# Shaping a nanobody against a GIY-YIG protein

Our target is a bacterial GIY-YIG domain-containing protein.

Target sequence: MYKVYILVSQKDGSLYTGVTEDLIERLKAHNSGSSKYSSSKRPFKIAWYCVFKDKLKALQFEKYLKQGSGFAFARKHLI

Starting nanobody, numbered sequentially along the chain: QVQLVESGGGLVQAGGSLRLSCAASGFTFSGHQMGWYRQAPGKQRELVAAIVPGDITDYADFVEGRFTISRGNAKNTVYLQMNSLSVEDTAVYYCATPLVTRKTELSEYWGQGTQVTVSS

A model of the two together, with the target as the first chain:
């Protein structure tokens, strides 16, 4: 099962979108990163997720959420 | 509070059809994934079909084109049209929605289930 997820930065409200088979472990990884620009946005919380059986559909939906109208949809409905 | 109420189950002959409904309340229906799961006796609960915002659907391989998930946002209801039923489809069918709590914990909310029994 593949989870498509949106994280929200608790510092600046910015969104991060991804796909994983283990969302809790992925969140821990996002919050435990030691450096890079992502450290200026930690901590993250899970704002929304959904579950797909089909990996290709999960990846297609992730792509949708990262682009144009999907990004606007996520801001309006999921946060 | 979140409530999910399934209906439409029953006894049907092999090759027959049923339409399941799940009435939802207590959350923003149009912004969340809805799914149908099933559990046969002695088996693990398994995904049957899911629909996400934008009406993108996902089906388990065993569905083989026989079932269709849809949603009616005006009625806050998700449907499962089941055609060409066989004995292997006998199970309790649940609707579910994955939600995130205020503490960012993942939570799946489930209905009580509706029994589907397919006789040969």
């Amino acid at each position: 099962m593949y989870k498509v997820y949106i994280l929200v930065s608790q510092k600046d409200g910015s969104l991060y979108t991804g796909v994983t088979e283990d969302l809790i472990e992925r969140l821990k990884a996002h919050n435990s990163g030691s450096s890079k620009y992502s450290s200026s946005k930690r901590p993250f919380k899970i704002a929304w997720y959904c579950v797909f059986k089909d990996k290709l559909k999960a990846l297609q939906f992730e792509k949708y959420l990262k682009q144009g109208s999907g990004f606007a949809f996520a801001r309006k409905h999921l946060i | 509070q979140v409530q999910l109420v399934e209906s439409g189950g029953g006894l049907v002959q092999a090759g027959g059809s049923l339409r399941l409904s799940c009435a939802a309340s207590g959350f923003t229906f149009s912004g969340h994934q809805m799914g149908w799961y099933r559990q046969a006796p002695g088996k693990q609960r398994e995904l049957v079909a899911a629909i996400v915002p934008g009406d993108i659907t996902d089906y388990a391989d065993f569905v083989e084109g026989r079932f269709t998930i849809s949603r009616g946002n005006a009625k806050n209801t998700v449907y499962l049209q089941m055609n060409s039923l066989s004995v292997e489809d006998t199970a309790v069918y649940y609707c579910a929605t994955p939600l995130v709590t205020r503490k960012t914990e993942l939570s799946e909310y489930w209905g009580q289930g509706t029994q589907v029994t397919v006789s040969s």

The structures and binding effects here are all model predictions, so experiments might show something different.

## The binder's CDR3 and CDR2

We begin with V100->Y in CDR3, which seems, in the prediction, to be unfavorable to binding. Neither this variant nor the starting design can be placed reliably on the target, so we have no contacts to explain the loss. The starting design remains our template, the best design so far, on which each new change is made.

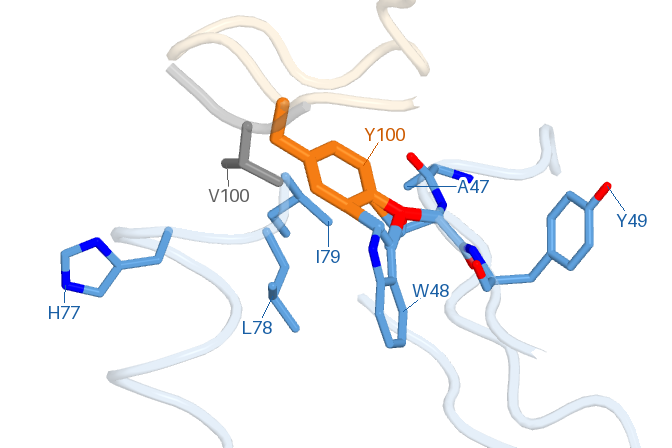
V100->Y near target W48, Y49 and L78, with the old binder laid onto the new pose, the old side chain in gray, the new in orange and target residues in blue. These views use one predicted model apiece and draw its polar contacts as dashes; the text goes by what most predictions agree on, which may be fewer bonds.

If you make D58->V in CDR2, predicted binding goes down. A carboxylate gives way to a small branched hydrocarbon, but with both poses uncertain, we can't tie the result to a particular interaction.

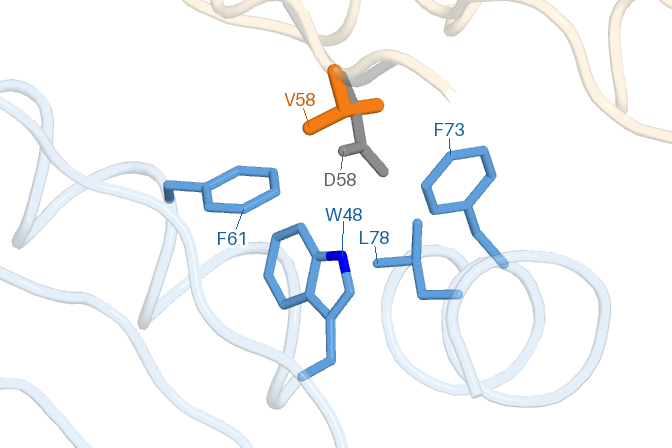
D58->V, with the old binder laid onto the new pose, beside target W48, F61, F73 and L78.

Looking at T57->E, one position earlier, the computed verdict is neutral. With or without the added negative charge, the binder has no well-defined placement, and the template stays as it is.

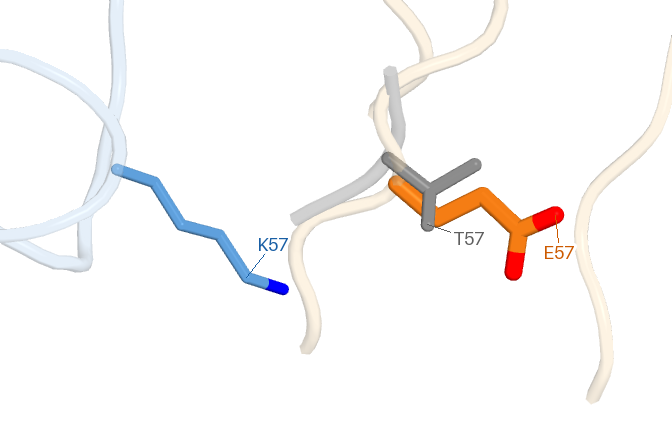
T57->E, shown with target K57.

## Along CDR3

It seems that S107->I, when placed in the template, is favorable to modelled binding. We now have a pose we can read, in which binder I107 just grazes target Y49. So light a touch hardly explains the gain; perhaps isoleucine, which prefers an extended backbone, helps shape the loop. This variant becomes the template.

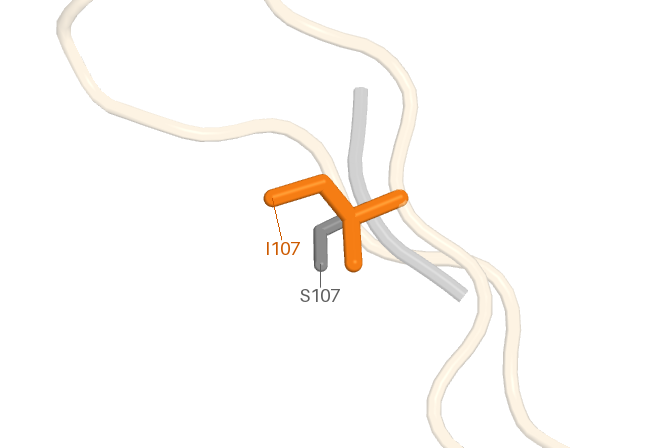
S107->I, with no target residue near enough to be drawn.

If you make P98->I, expected binding drops sharply. Binder P98 rests against the ring of target Y49, and with isoleucine there the pose becomes uncertain again. Both side chains are hydrophobic, which suggests that proline's compact shape or its restraint on the backbone is what counts.

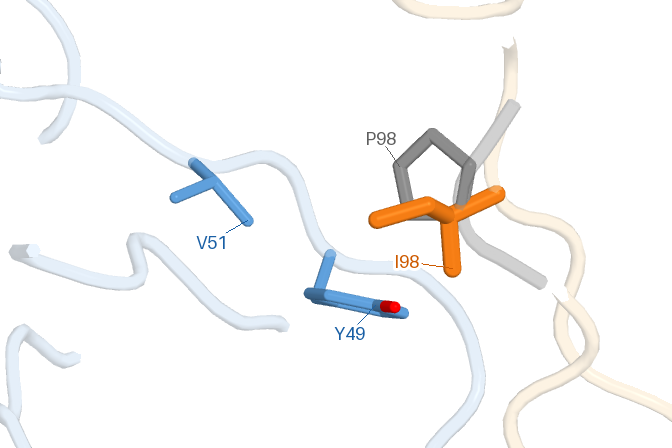
P98->I beside target Y49 and V51.

For L106->I, the predicted verdict is unfavorable. Leucine sits against a hydrophobic patch made of target L23 and I24, from a helix, and I46 and Y49, from a strand. Isoleucine meets the same residues, so the contacts alone don't explain the difference. Branching closer to the backbone may fit less comfortably here.

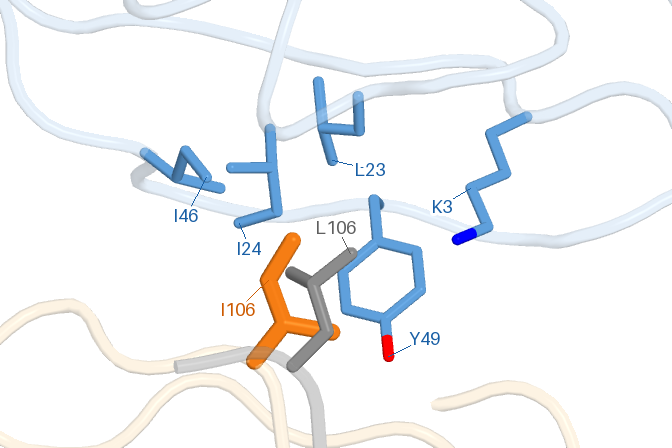
L106->I among target L23, I24, I46 and Y49.

## Along CDR2

G54->L, placed in the template, appears favorable to computed binding. Glycine only brushes target F73, whereas leucine lies against both Y64 and F73, aromatic residues on the target's helices. Covering those rings with a nonpolar side chain plausibly helps. Elsewhere, binder framework residue D61 gains a salt bridge to target K53, and binder V52 loses contact with target F61, so the effect may not be purely local. We carry L54 forward alongside I107.

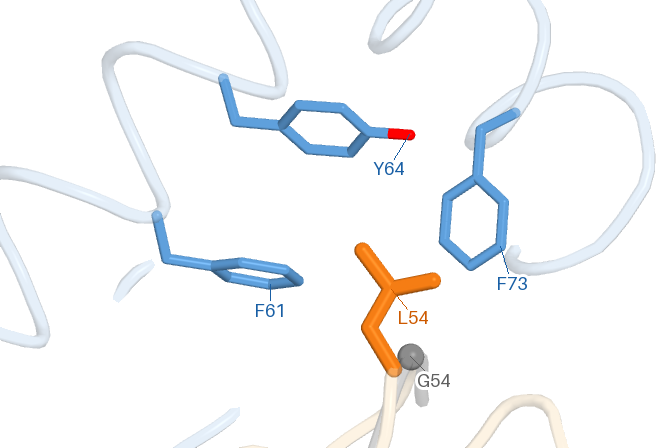
G54->L with target F61, Y64 and F73.

If you make D58->G in this new template, predicted binding falls a long way. This time we can see what the aspartate does: it lies against target F52 and K53 and hydrogen-bonds to the backbone of K53 and D54. Glycine has no side chain to do that job, and the variant has no dependable pose.

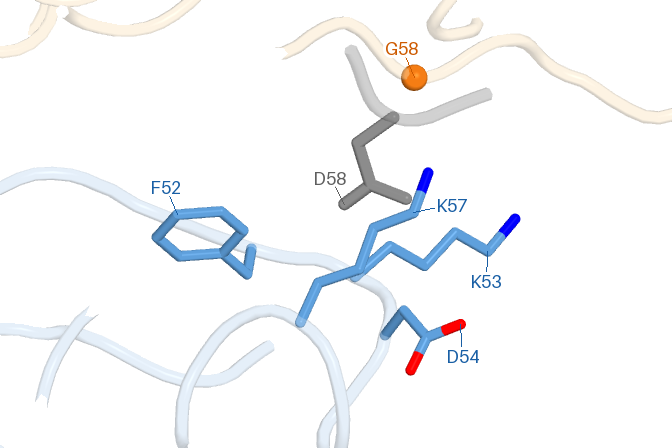
D58->G beside target F52, K53, D54 and K57.

Looking at D58->R, the modelled verdict is strongly unfavorable. Binder D58 sits close to the like charge of target D54, so you might expect a positive residue to help. Yet with arginine the binder no longer settles into a clear position. Valine, glycine and arginine all fall short of aspartate, suggesting that a short acceptor for the target's backbone is worth more than relief from repulsion.

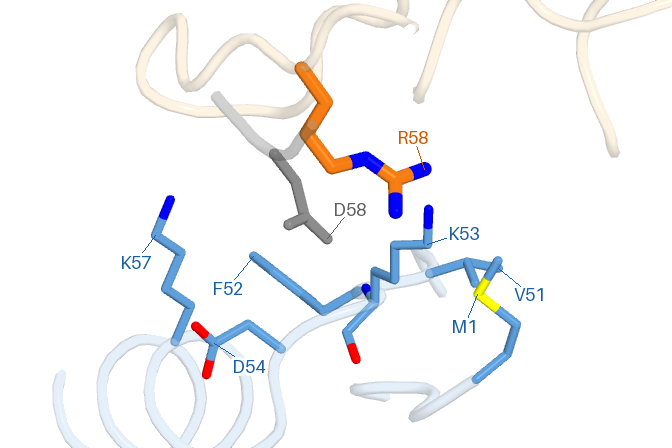
D58->R with target F52, K53, D54 and neighboring residues.

## CDR3, CDR1 and the target's strand

Back in CDR3, L106->Y seems unfavorable to predicted binding. Tyrosine touches target L23, I24, I46 and Y49 just as leucine does, so no missing partner accounts for this. The patch may be less suited to a large ring with a polar tip.

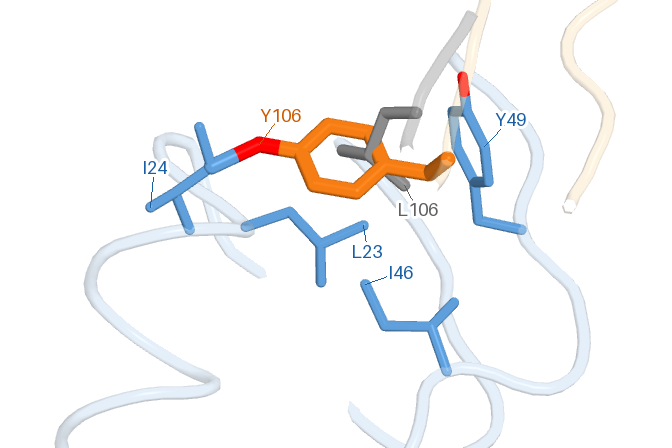
L106->Y against target L23, I24, I46 and Y49.

If you make P98->G, computed binding goes down steeply. We start with proline against target Y49 and end without a trustworthy pose. Glycine removes the ring and frees the backbone. Since the larger isoleucine also fares badly, this position probably needs proline's particular geometry.

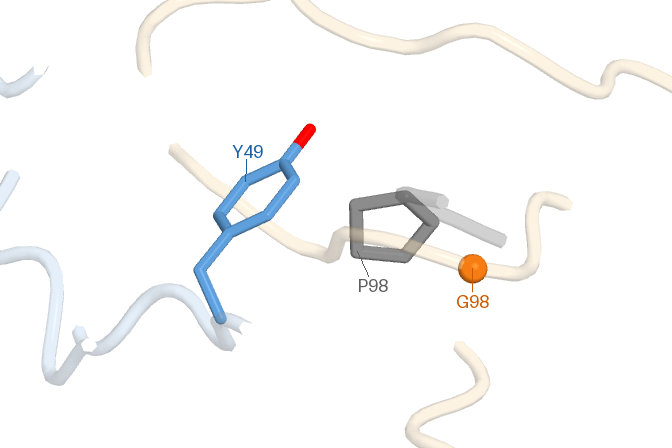
P98->G near target Y49, with the variant laid onto the earlier design's pose.

For Q33->A in CDR1, the predicted verdict is heavily unfavorable. Glutamine lies along target C50 and V51 and hydrogen-bonds to the backbone of V51. Alanine lacks both the reach and the amide, and the binder's placement becomes uncertain. That polar link to the strand looks like an anchor, although this change can't separate it from the packing.

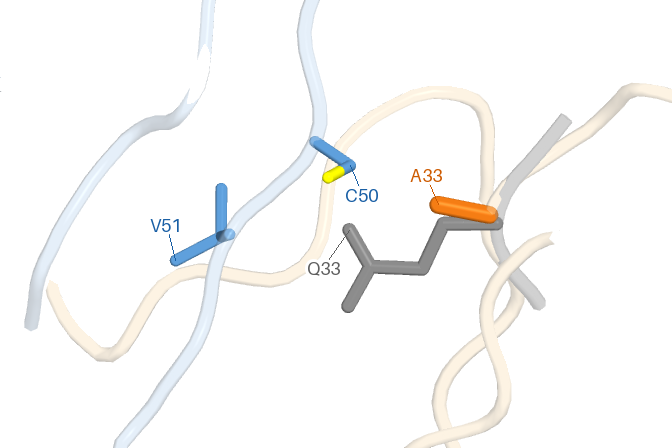
Q33->A near target C50 and V51, with the variant laid onto the earlier design's pose.

## The middle of CDR2

It seems that T57->A is unfavorable to modelled binding. Threonine and alanine both hydrogen-bond to target K57 through their own backbone, so the contacts leave this result unexplained. Glutamate was neutral here in the starting design; possibly a polar side chain supports the loop better than a bare methyl group.

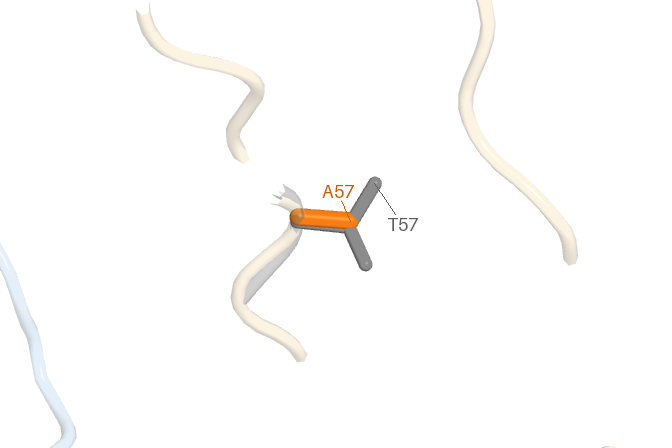
T57->A, with no target residue within drawing range.

If you make I56->A, expected binding goes down. Isoleucine nestles against target F52 and F61, while alanine keeps no lasting contact with the target. The likely reason is reach: a methyl group is too short to meet those rings.

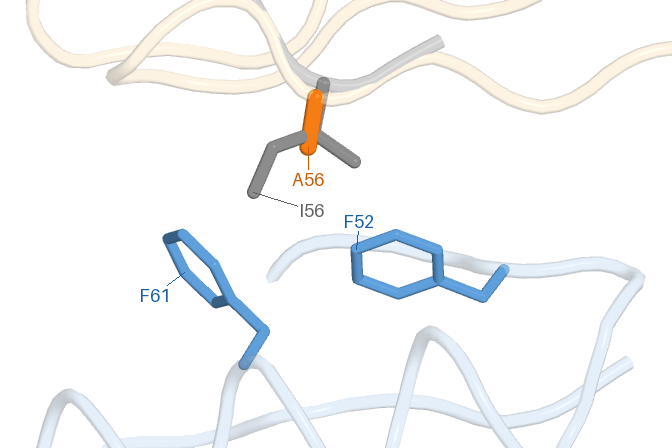
I56->A beside target F52 and F61.

## The target's hydrophobic patches

Looking at L106->P in CDR3, the computed verdict is favorable. Proline keeps leucine's contacts with target L23, I24, I46 and Y49, and the neighboring binder residue, I107, gains a backbone hydrogen bond to Y49. All the residues tried at 106 reach the same patch, so proline's advantage may lie in holding the backbone where that bond can form. P106 joins the template.

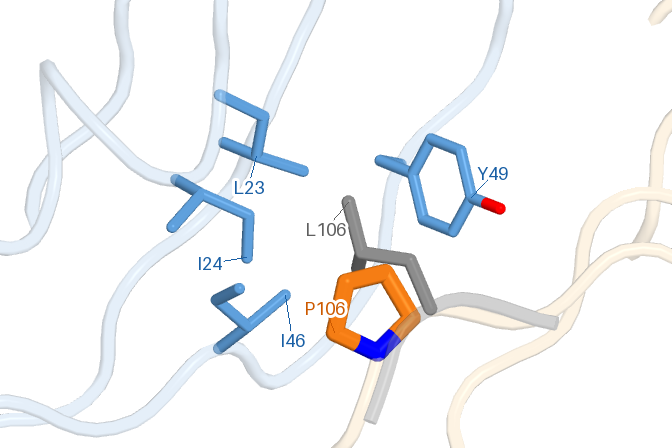
L106->P among target L23, I24, I46 and Y49.

L54->Y in CDR2, placed in that template, seems very unfavorable to predicted binding. Tyrosine meets target Y64 and F73 as leucine does, and the variant even adds contacts, from binder L47 to target M1 and from binder I56 to target F52. Those contacts don't explain so large a loss. Perhaps the site welcomes more bulk than glycine offers but fits a long, rigid, polar-tipped ring poorly. We keep leucine.

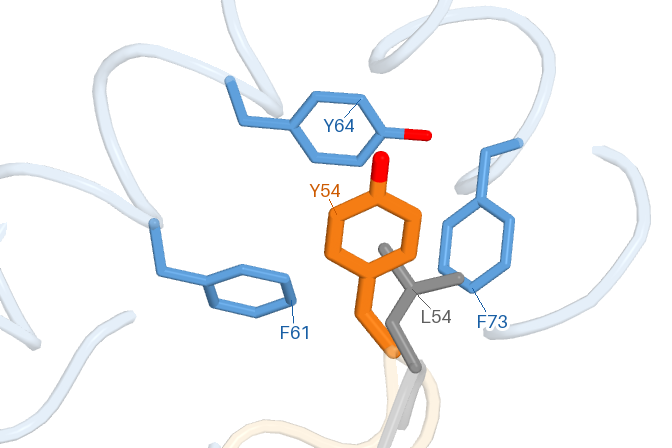
L54->Y with target F61, Y64 and F73.

## The interface as a whole

The best design of the series carries S107->I, G54->L and L106->P, and its predicted binding is far better than that of the starting nanobody.

Final sequence: QVQLVESGGGLVQAGGSLRLSCAASGFTFSGHQMGWYRQAPGKQRELVAAIVPLDITDYADFVEGRFTISRGNAKNTVYLQMNSLSVEDTAVYYCATPLVTRKTEPIEYWGQGTQVTVSS

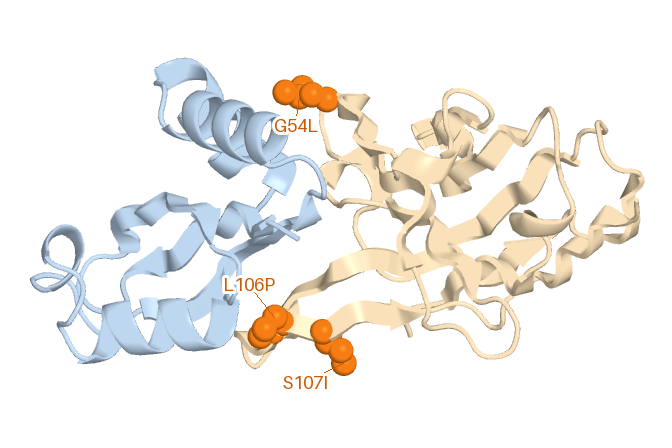
The whole final complex, with the target in pale blue, the binder in pale orange and the side chains that differ from the start as orange spheres.

So what does this target want? In the final, confidently modelled pose, the binder follows the target's strand from K45 to F52, with binder P98, V100 and T104 lying against it and the backbones of G31 and I107 hydrogen-bonding to it. The predictions favor precise polar partners for the target's backbone: glutamine at binder position 33 for target V51, and aspartate at 58 for target K53 and D54, despite the nearby negative charge. The backbone of binder T57 and the salt bridge from D61 add further polar links.

Around those links, the predictions favor medium-sized aliphatic side chains against the target's aromatic rings, with leucine at binder position 54 for target Y64 and F73, and isoleucine at 56 for target F61. In CDR3 they favor proline at both 98 and 106, valine at 100 and isoleucine at 107.

They argue against tyrosine at binder positions 54, 100 and 106, against isoleucine at 106, against trimming 33, 56 or 57 to alanine, and against giving up D58 or P98. On this surface, what they seem to reward is a well-fitted side chain on a well-held loop, more than extra bulk.